Scientist: The target is cell division protein ZapA from Muribaculaceae: MADNNKVRIWIQLADANQIALSVNPDEEESYRKAEELVNTLWRKWMNRFKDSSEDVLARVAFQFARLYLEAYGENRQVNDFLTDLNQQLDTLLSEDK

The starting minibinder is: MSKEEKEKVRKVIKELQEESQKDVKRPVRKLVKKKIEQGGNPEKVAELAEKMLEPYLEKIDKKFEKIYKIFLD

Predicted complex (target, then binder):
Amino acid sequence: MADNNKVRIWIQLADANQIALSVNPDEEESYRKAEELVNTLWRKWMNRFKDSSEDVLARVAFQFARLYLEAYGENRQVNDFLTDLNQQLDTLLSEDK
Amino acid sequence: MSKEEKEKVRKVIKELQEESQKDVKRPVRKLVKKKIEQGGNPEKVAELAEKMLEPYLEKIDKKFEKIYKIFLD
Repeated sequence: MADNNKVRIWIQLADANQIALSVNPDEEESYRKAEELVNTLWRKWMNRFKDSSEDVLARVAFQFARLYLEAYGENRQVNDFLTDLNQQLDTLLSEDK
Repeated sequence: MSKEEKEKVRKVIKELQEESQKDVKRPVRKLVKKKIEQGGNPEKVAELAEKMLEPYLEKIDKKFEKIYKIFLD
């Protein structure tokens, strides 16, 4: 029952074997975008580095892990931003009395 | 990268950037509406919210531009 609303997709990263995933239908597009970004960077870096396919893919994975860590702080910061905005708006309403 | 690959990557990154902006803009609009309902002056509430939101959205935009440049370099 946990998978009754999911679709099965296959993705291929670089020239590796396909990976089978069960995903929510509304998330399938984001999986396809991730596949495209990884493969685009991998193809570019295969021309740039004289490494094997797997070693280039490892470089790609490291790059995206670094980007994730940078973005992670931003995602947590949305709540802090909203809290700060709420406090400033409350101050504004108090001053307009 | 070919022209076609650049366009595909730019489209994907632009869509992600737009989603990130929506995740901030939507709750800001809810806060603005709530403060106006609480008696806040609509022009002053909207002006403060926009002044705080604009630099935050700019930070998001600069981050996605940095990501796109990884593919160009």

Every structure and outcome here reflects a computational prediction, and none is a laboratory measurement.

What happens to binding when the binder carries D73N?

Colleague: Binding probably stays level, so the starting design remains the running best. The binder's last residue, D73, makes a backbone hydrogen bond with target K44, whereas asparagine only brushes target K44 and R48. That terminal bond seems to matter little.

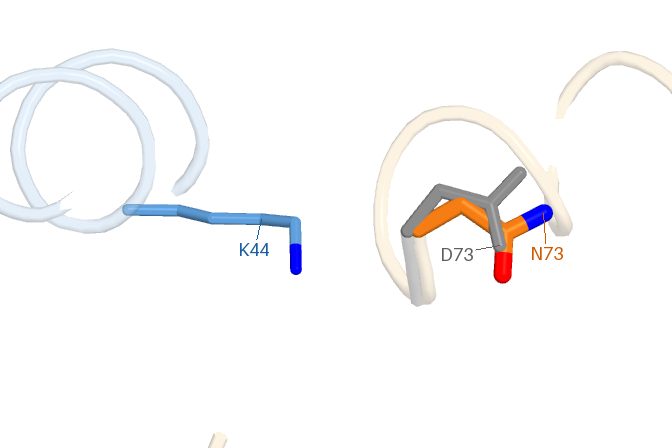
Binder mutation D73N near target K44, with the old side chain gray, the new one orange and target residues blue. These views use one predicted model apiece and draw its polar contacts as dashes; the text follows the consensus of the predictions, so the two can differ.

Scientist: Is the Y56I+K63F+F71Y variant a gain, a loss or neutral?

Colleague: A predicted gain, and it becomes the running best. All three mutations lie in the binder's second helix. I56 keeps the contact with target F81 but gives up tyrosine's hold on V78. K63 hydrogen-bonded to the backbone of target E70 and touched E74; phenylalanine instead lies against L67, E70 and A71. Y71 stays against target L37, T40 and L41, trading a backbone bond with K44 for a hydrogen bond to the L37 backbone. Covering more nonpolar surface and anchoring the tyrosine could both help, but the credit can't be divided.

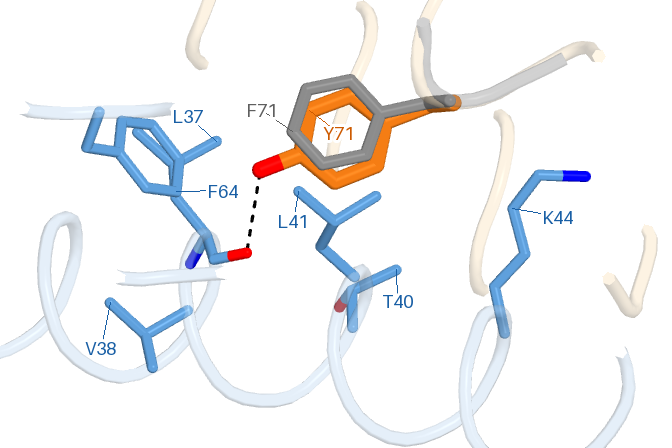
Binder mutation F71Y among target L37, T40, L41 and K44.

Scientist: Is L31Y+M52D+D73Y likely to hurt the interaction?

Colleague: No, it probably stays the same, and the variant isn't kept. In the binder's first helix, Y31 retains target L85 and N86 while exchanging L89 for L82. M52 spans target F81, D84, L85 and Q88, but the shorter aspartate reaches only F81. Y73 merely grazes target K44. Replacing a well-placed methionine with a charge looks costly, and the contacts don't explain why it is tolerated here.

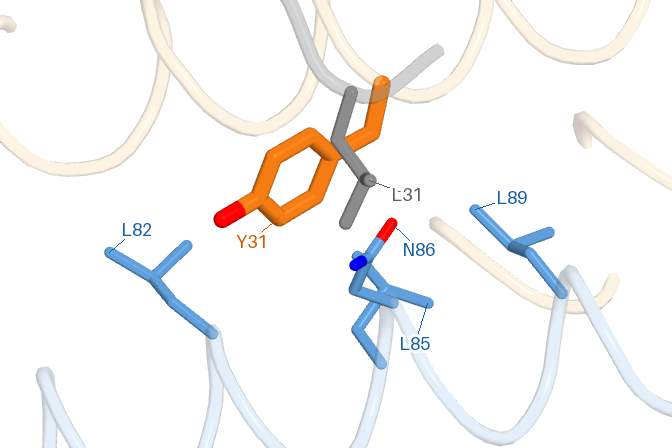
Binder mutation L31Y beside target L82, L85, N86 and L89.

Scientist: Is V12D+V24E+Y71V predicted to improve on the running best?

Colleague: No, it's a predicted step backward and is dropped. Binder V12 touches target K33 and L37; aspartate loses L37 and puts a negative charge near E36. Binder E24 swaps a nonpolar contact with target V78 for a salt bridge to R76. V71 reaches only target T40, losing L37, L41 and the hydrogen bond. Thinner coverage of those leucines is a plausible cause, though no mutation is isolated.

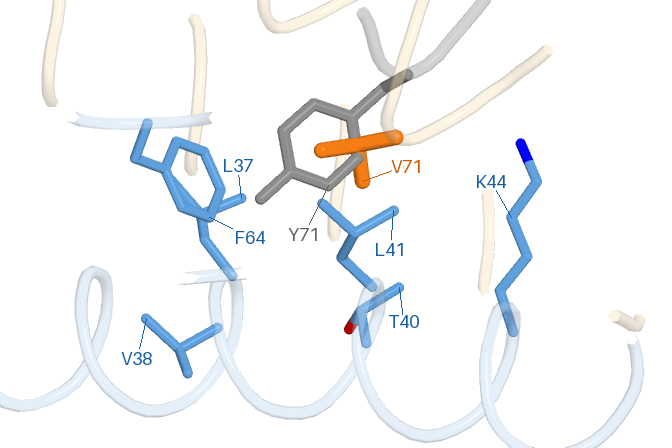
Binder mutation Y71V with target L37, T40 and L41.

Scientist: Assume E5Q+F63G+Y71H is introduced. Is binding predicted to drop?

Colleague: Yes, it's predicted to drop sharply, so the running best stands. Neutral Q5 cannot maintain the binder's salt bridge with target R43. G63 has no side chain to cover target L67, E70 and A71, and glycine also tends to destabilize helices. H71 preserves tyrosine's contacts and adds target F64 and a backbone bond with K44, although it is more polar. The vanished ring at 63 is a natural suspect, but any of the three may contribute.

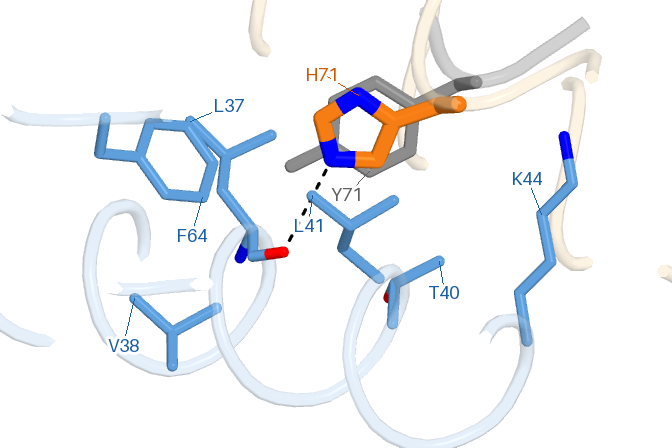
Binder mutation Y71H among target L37, T40, L41, K44 and F64.

Scientist: What's the likely effect of V12Y+K66I+I70V?

Colleague: Likely a loss in binding, and it is set aside. Y12 still touches target K33 and L37, but nearby binder V9 loses target T40 and binder E15 loses its salt bridge with K33, perhaps because the bulky ring displaces the helix. I66 forfeits lysine's salt bridge to target E70. V70 retains target L41 and Q63 and shows a backbone bond with K44, but falls short of L67.

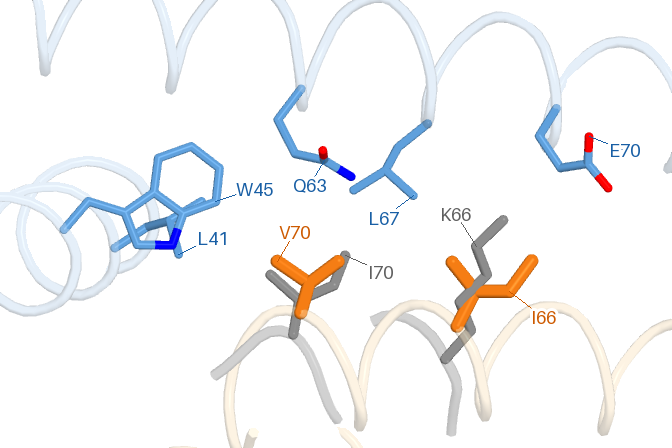
Binder mutations I70V and K66I near target L41, Q63, L67 and E70.

Scientist: What happens to binding with V12I alone?

Colleague: Binding probably improves, making this the running best. Isoleucine keeps valine's contacts with target K33 and L37 and extends to E36. With only one mutation, the credit is clear. The site appears to suit a little more nonpolar bulk, without aspartate's charge or tyrosine's size.

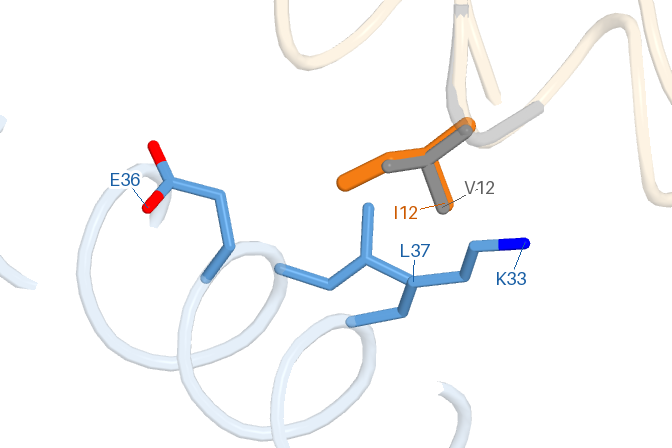
Binder mutation V12I against target K33, E36 and L37.

Scientist: How would you label L31I+I56R+L72F: gain, loss or neutral?

Colleague: A predicted gain, and all three mutations carry forward. I31 holds target L85 and N86 and shifts from L89 to L82. Where I56 touched only target F81, arginine lies along F81 and Q77, forms a salt bridge with E74, and hydrogen-bonds to Q77 and the E74 backbone. Its long chain suits a nonpolar patch with a polar rim. F72, like the leucine before it, hardly meets target K44. R56 is the most plausible contributor, though that is an inference.

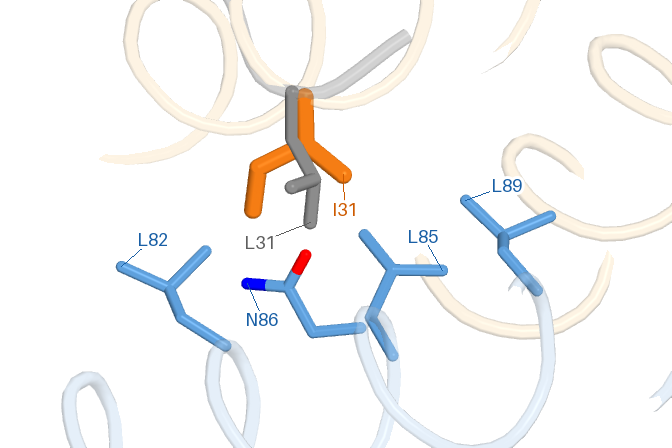
Binder mutation L31I beside target L82, L85, N86 and L89.

Scientist: Is P27Q likely to hurt?

Colleague: No, the interaction probably stays the same, and proline remains. Either residue, in the binder's first helix, rests against target L82. Elsewhere, binder V24 regains target V78 while binder D73 loses its backbone bond. The L82 contact doesn't seem to require proline.

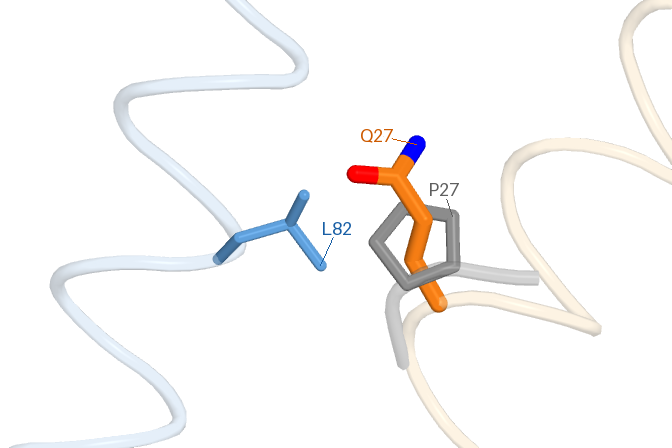
Binder mutation P27Q next to target L82.

Scientist: Does P27Q+I70V+Y71F improve on the running best?

Colleague: No, it's predicted to be roughly equal and isn't adopted. Q27 again meets target L82. V70 loses target L67, as do binder F63 and I67. F71 gives up target T40 and the hydrogen bond to the L37 backbone, but keeps its ring against L37 and L41 and reaches F64. Tyrosine's hydroxyl therefore looks dispensable in this combination.

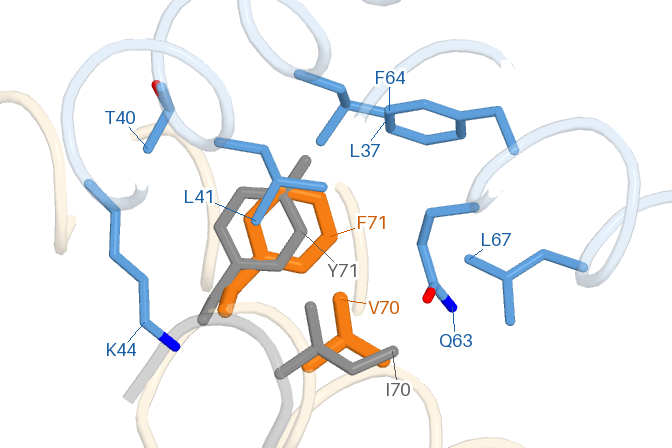
Binder mutations Y71F and I70V near target L37, L41, Q63, F64 and L67.

Scientist: Suppose K44R+L48F+Y71F goes in. Is binding predicted to drop?

Colleague: No, it's predicted to stay level, leaving the running best unchanged. Binder R44 preserves lysine's salt bridge with target D96 and also touches L92. F48 covers the same target residues as leucine: Q88, L89 and L92. F71 again exchanges the hydrogen bond for contact with target F64. Each replacement keeps the basic chemistry of its site, which may explain the tie.

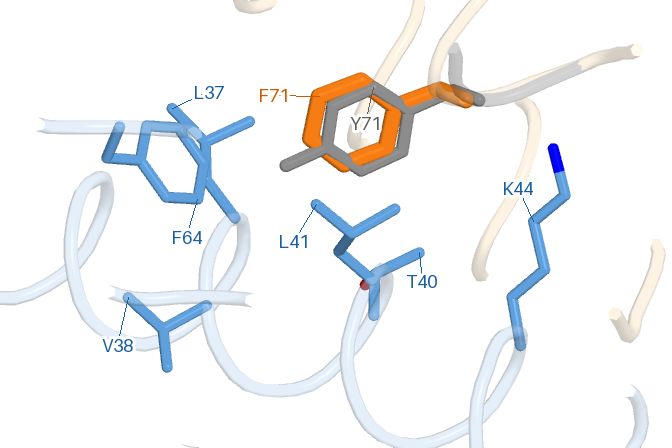
Binder mutation Y71F among target L37, T40, L41 and F64.

Scientist: What's the likely effect of P27Q+K51R+I70V?

Colleague: Likely no real change in binding, so it isn't kept. Q27 maintains target L82, and neither lysine nor arginine at binder position 51 engages the target consistently. V70 once more keeps target L41 and Q63 without L67. Since valine is tolerated in both of its later combinations, the predicted loss with V12Y+K66I+I70V more plausibly comes from the other mutations.

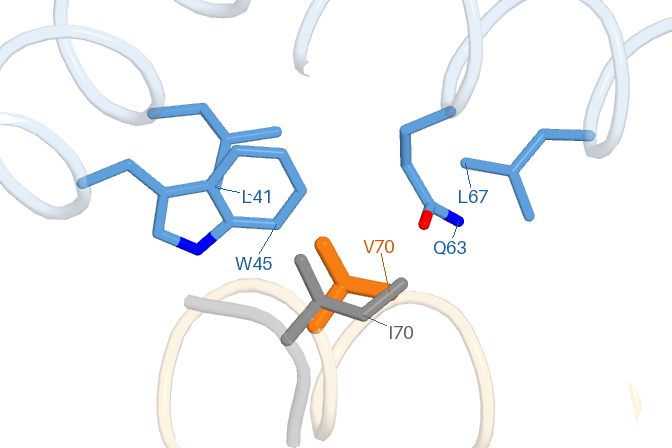
Binder mutation I70V near target L41, Q63 and L67.

Scientist: What happens when the binder carries K6R?

Colleague: Binding probably stays level, and lysine stays. This first-helix position has no lasting contact with the target before or after, so exchanging positive side chains has little to act on.

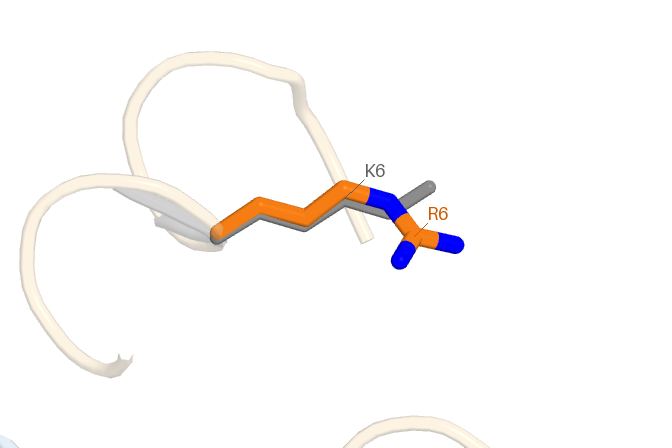
Binder mutation K6R, with no target residue close enough to be drawn.

Scientist: Is binder K44R on its own a gain, a loss or neutral?

Colleague: Neutral, by prediction, and it isn't carried forward. Both side chains pair with target D96 from the binder's second helix. Arginine adds contact with target L92 to no evident benefit, suggesting that either positive residue serves.

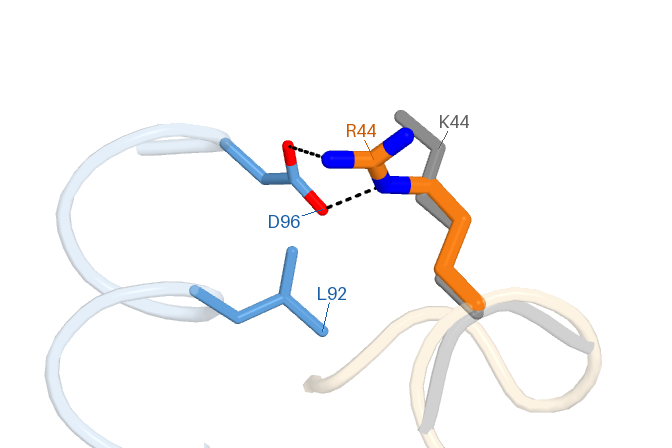
Binder mutation K44R beside target L92 and D96.

Scientist: Is Q38M+N41Q+Y71H likely to hurt the interaction?

Colleague: Yes, it likely hurts, and the variant is discarded. Binder Q38 only skirts target D90 and L93, whereas methionine settles against L93. In the binder's loop, Q41 is as marginal to target D96 as asparagine. H71 keeps target L37 and the backbone bond with K44, but loses T40, L41 and the hydrogen bond to L37. Both histidine variants fare worse, even though the earlier one keeps its contacts, so a polar ring may suit this leucine patch poorly. Neither isolates it.

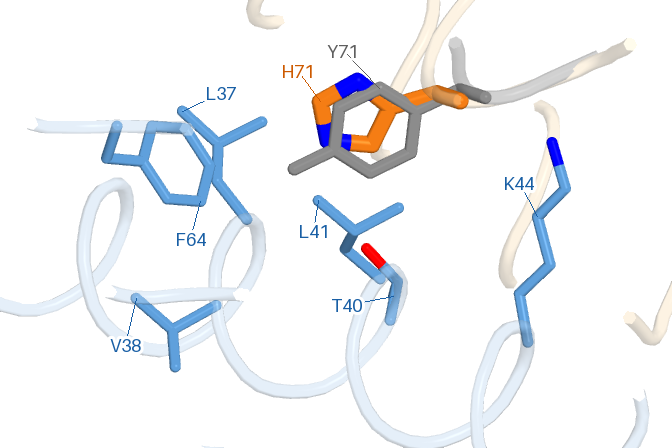
Binder mutation Y71H with target L37, T40, L41 and K44.

Scientist: Is K8R predicted to be an improvement?

Colleague: No, it's predicted to be roughly equal, so K8 remains. The binder's lysine already lies against target E36, and arginine adds a salt bridge to it. Such pairs can yield little when water competes for both charges, which may apply here.

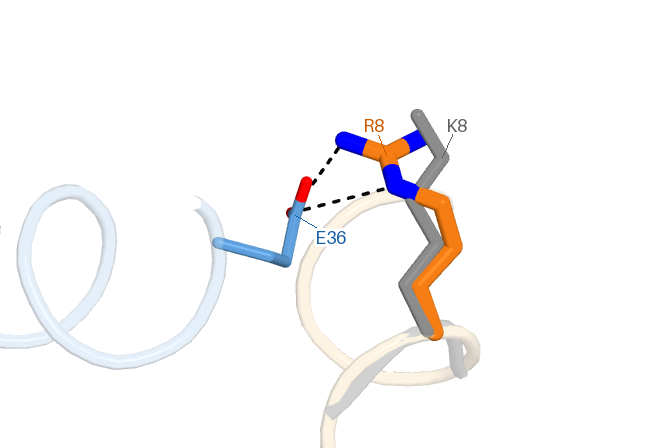
Binder mutation K8R next to target E36.

Scientist: Assume K44R+K59P+D73N is introduced. Is binding predicted to drop?

Colleague: No, it's predicted to stay level, and the running best holds. Binder R44 again pairs with target D96 and touches L92. Binder K59 is only fleetingly near target E74 and Q77, and proline just grazes E74. N73 retains the backbone bond with target K44 this time. Proline often disrupts helices, and the contacts don't show why it carries no apparent cost.

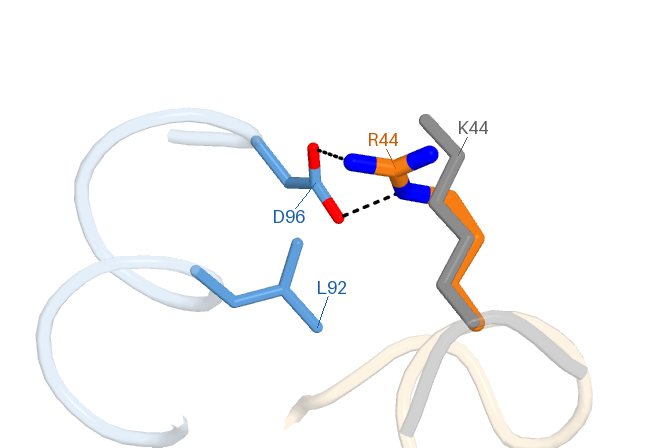
Binder mutation K44R with target L92 and D96.

Scientist: Which design is best overall?

Colleague: The L31I+I56R+L72F variant, which differs from the start by V12I+L31I+Y56R+K63F+F71Y+L72F. It is predicted to bind far better than the starting design, with a confidently modelled interface.

Its sequence is: MSKEEKEKVRKIIKELQEESQKDVKRPVRKIVKKKIEQGGNPEKVAELAEKMLEPRLEKIDKFFEKIYKIYFD

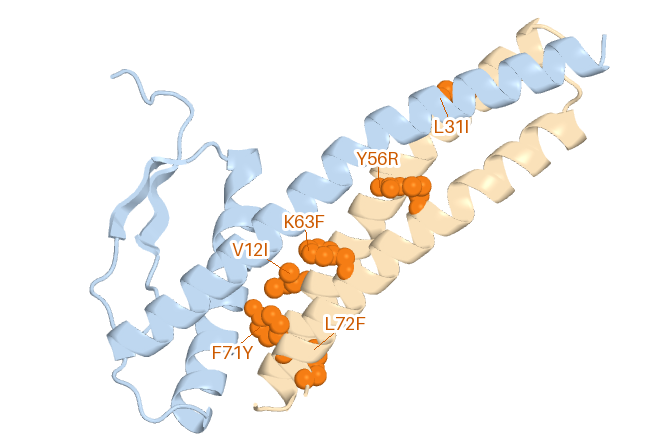
The final complex, with the target pale blue, the binder pale orange and side chains that differ from the start as orange spheres.

Scientist: What does this target want from a binder?

Colleague: The predictions favor nonpolar coverage of its helices, bordered by complementary charges. Around target L37, T40 and L41, they favor isoleucine at binder position 12, the only improvement traced to a single mutation, and tyrosine or phenylalanine at 71. Near target L67, the best design has phenylalanine at 63 and isoleucine at 70, where valine is also tolerated. Binder V28, I31, V45, L48, M52 and L53 cover the target stretch from F81 to L92.

Among polar contacts, the favored design places arginine at 56 against target E74 and Q77. It also pairs binder E5 with target R43, K35 with D90, K44 with D96 and K66 with E70. Swapping lysine for arginine makes no predicted difference wherever it is tried.

The predictions argue against aspartate or tyrosine at binder position 12, glycine at 63, valine or histidine at 71, and removing the charges at 5 or 66. Each of those warnings comes from combined mutations, so the individual blame remains uncertain.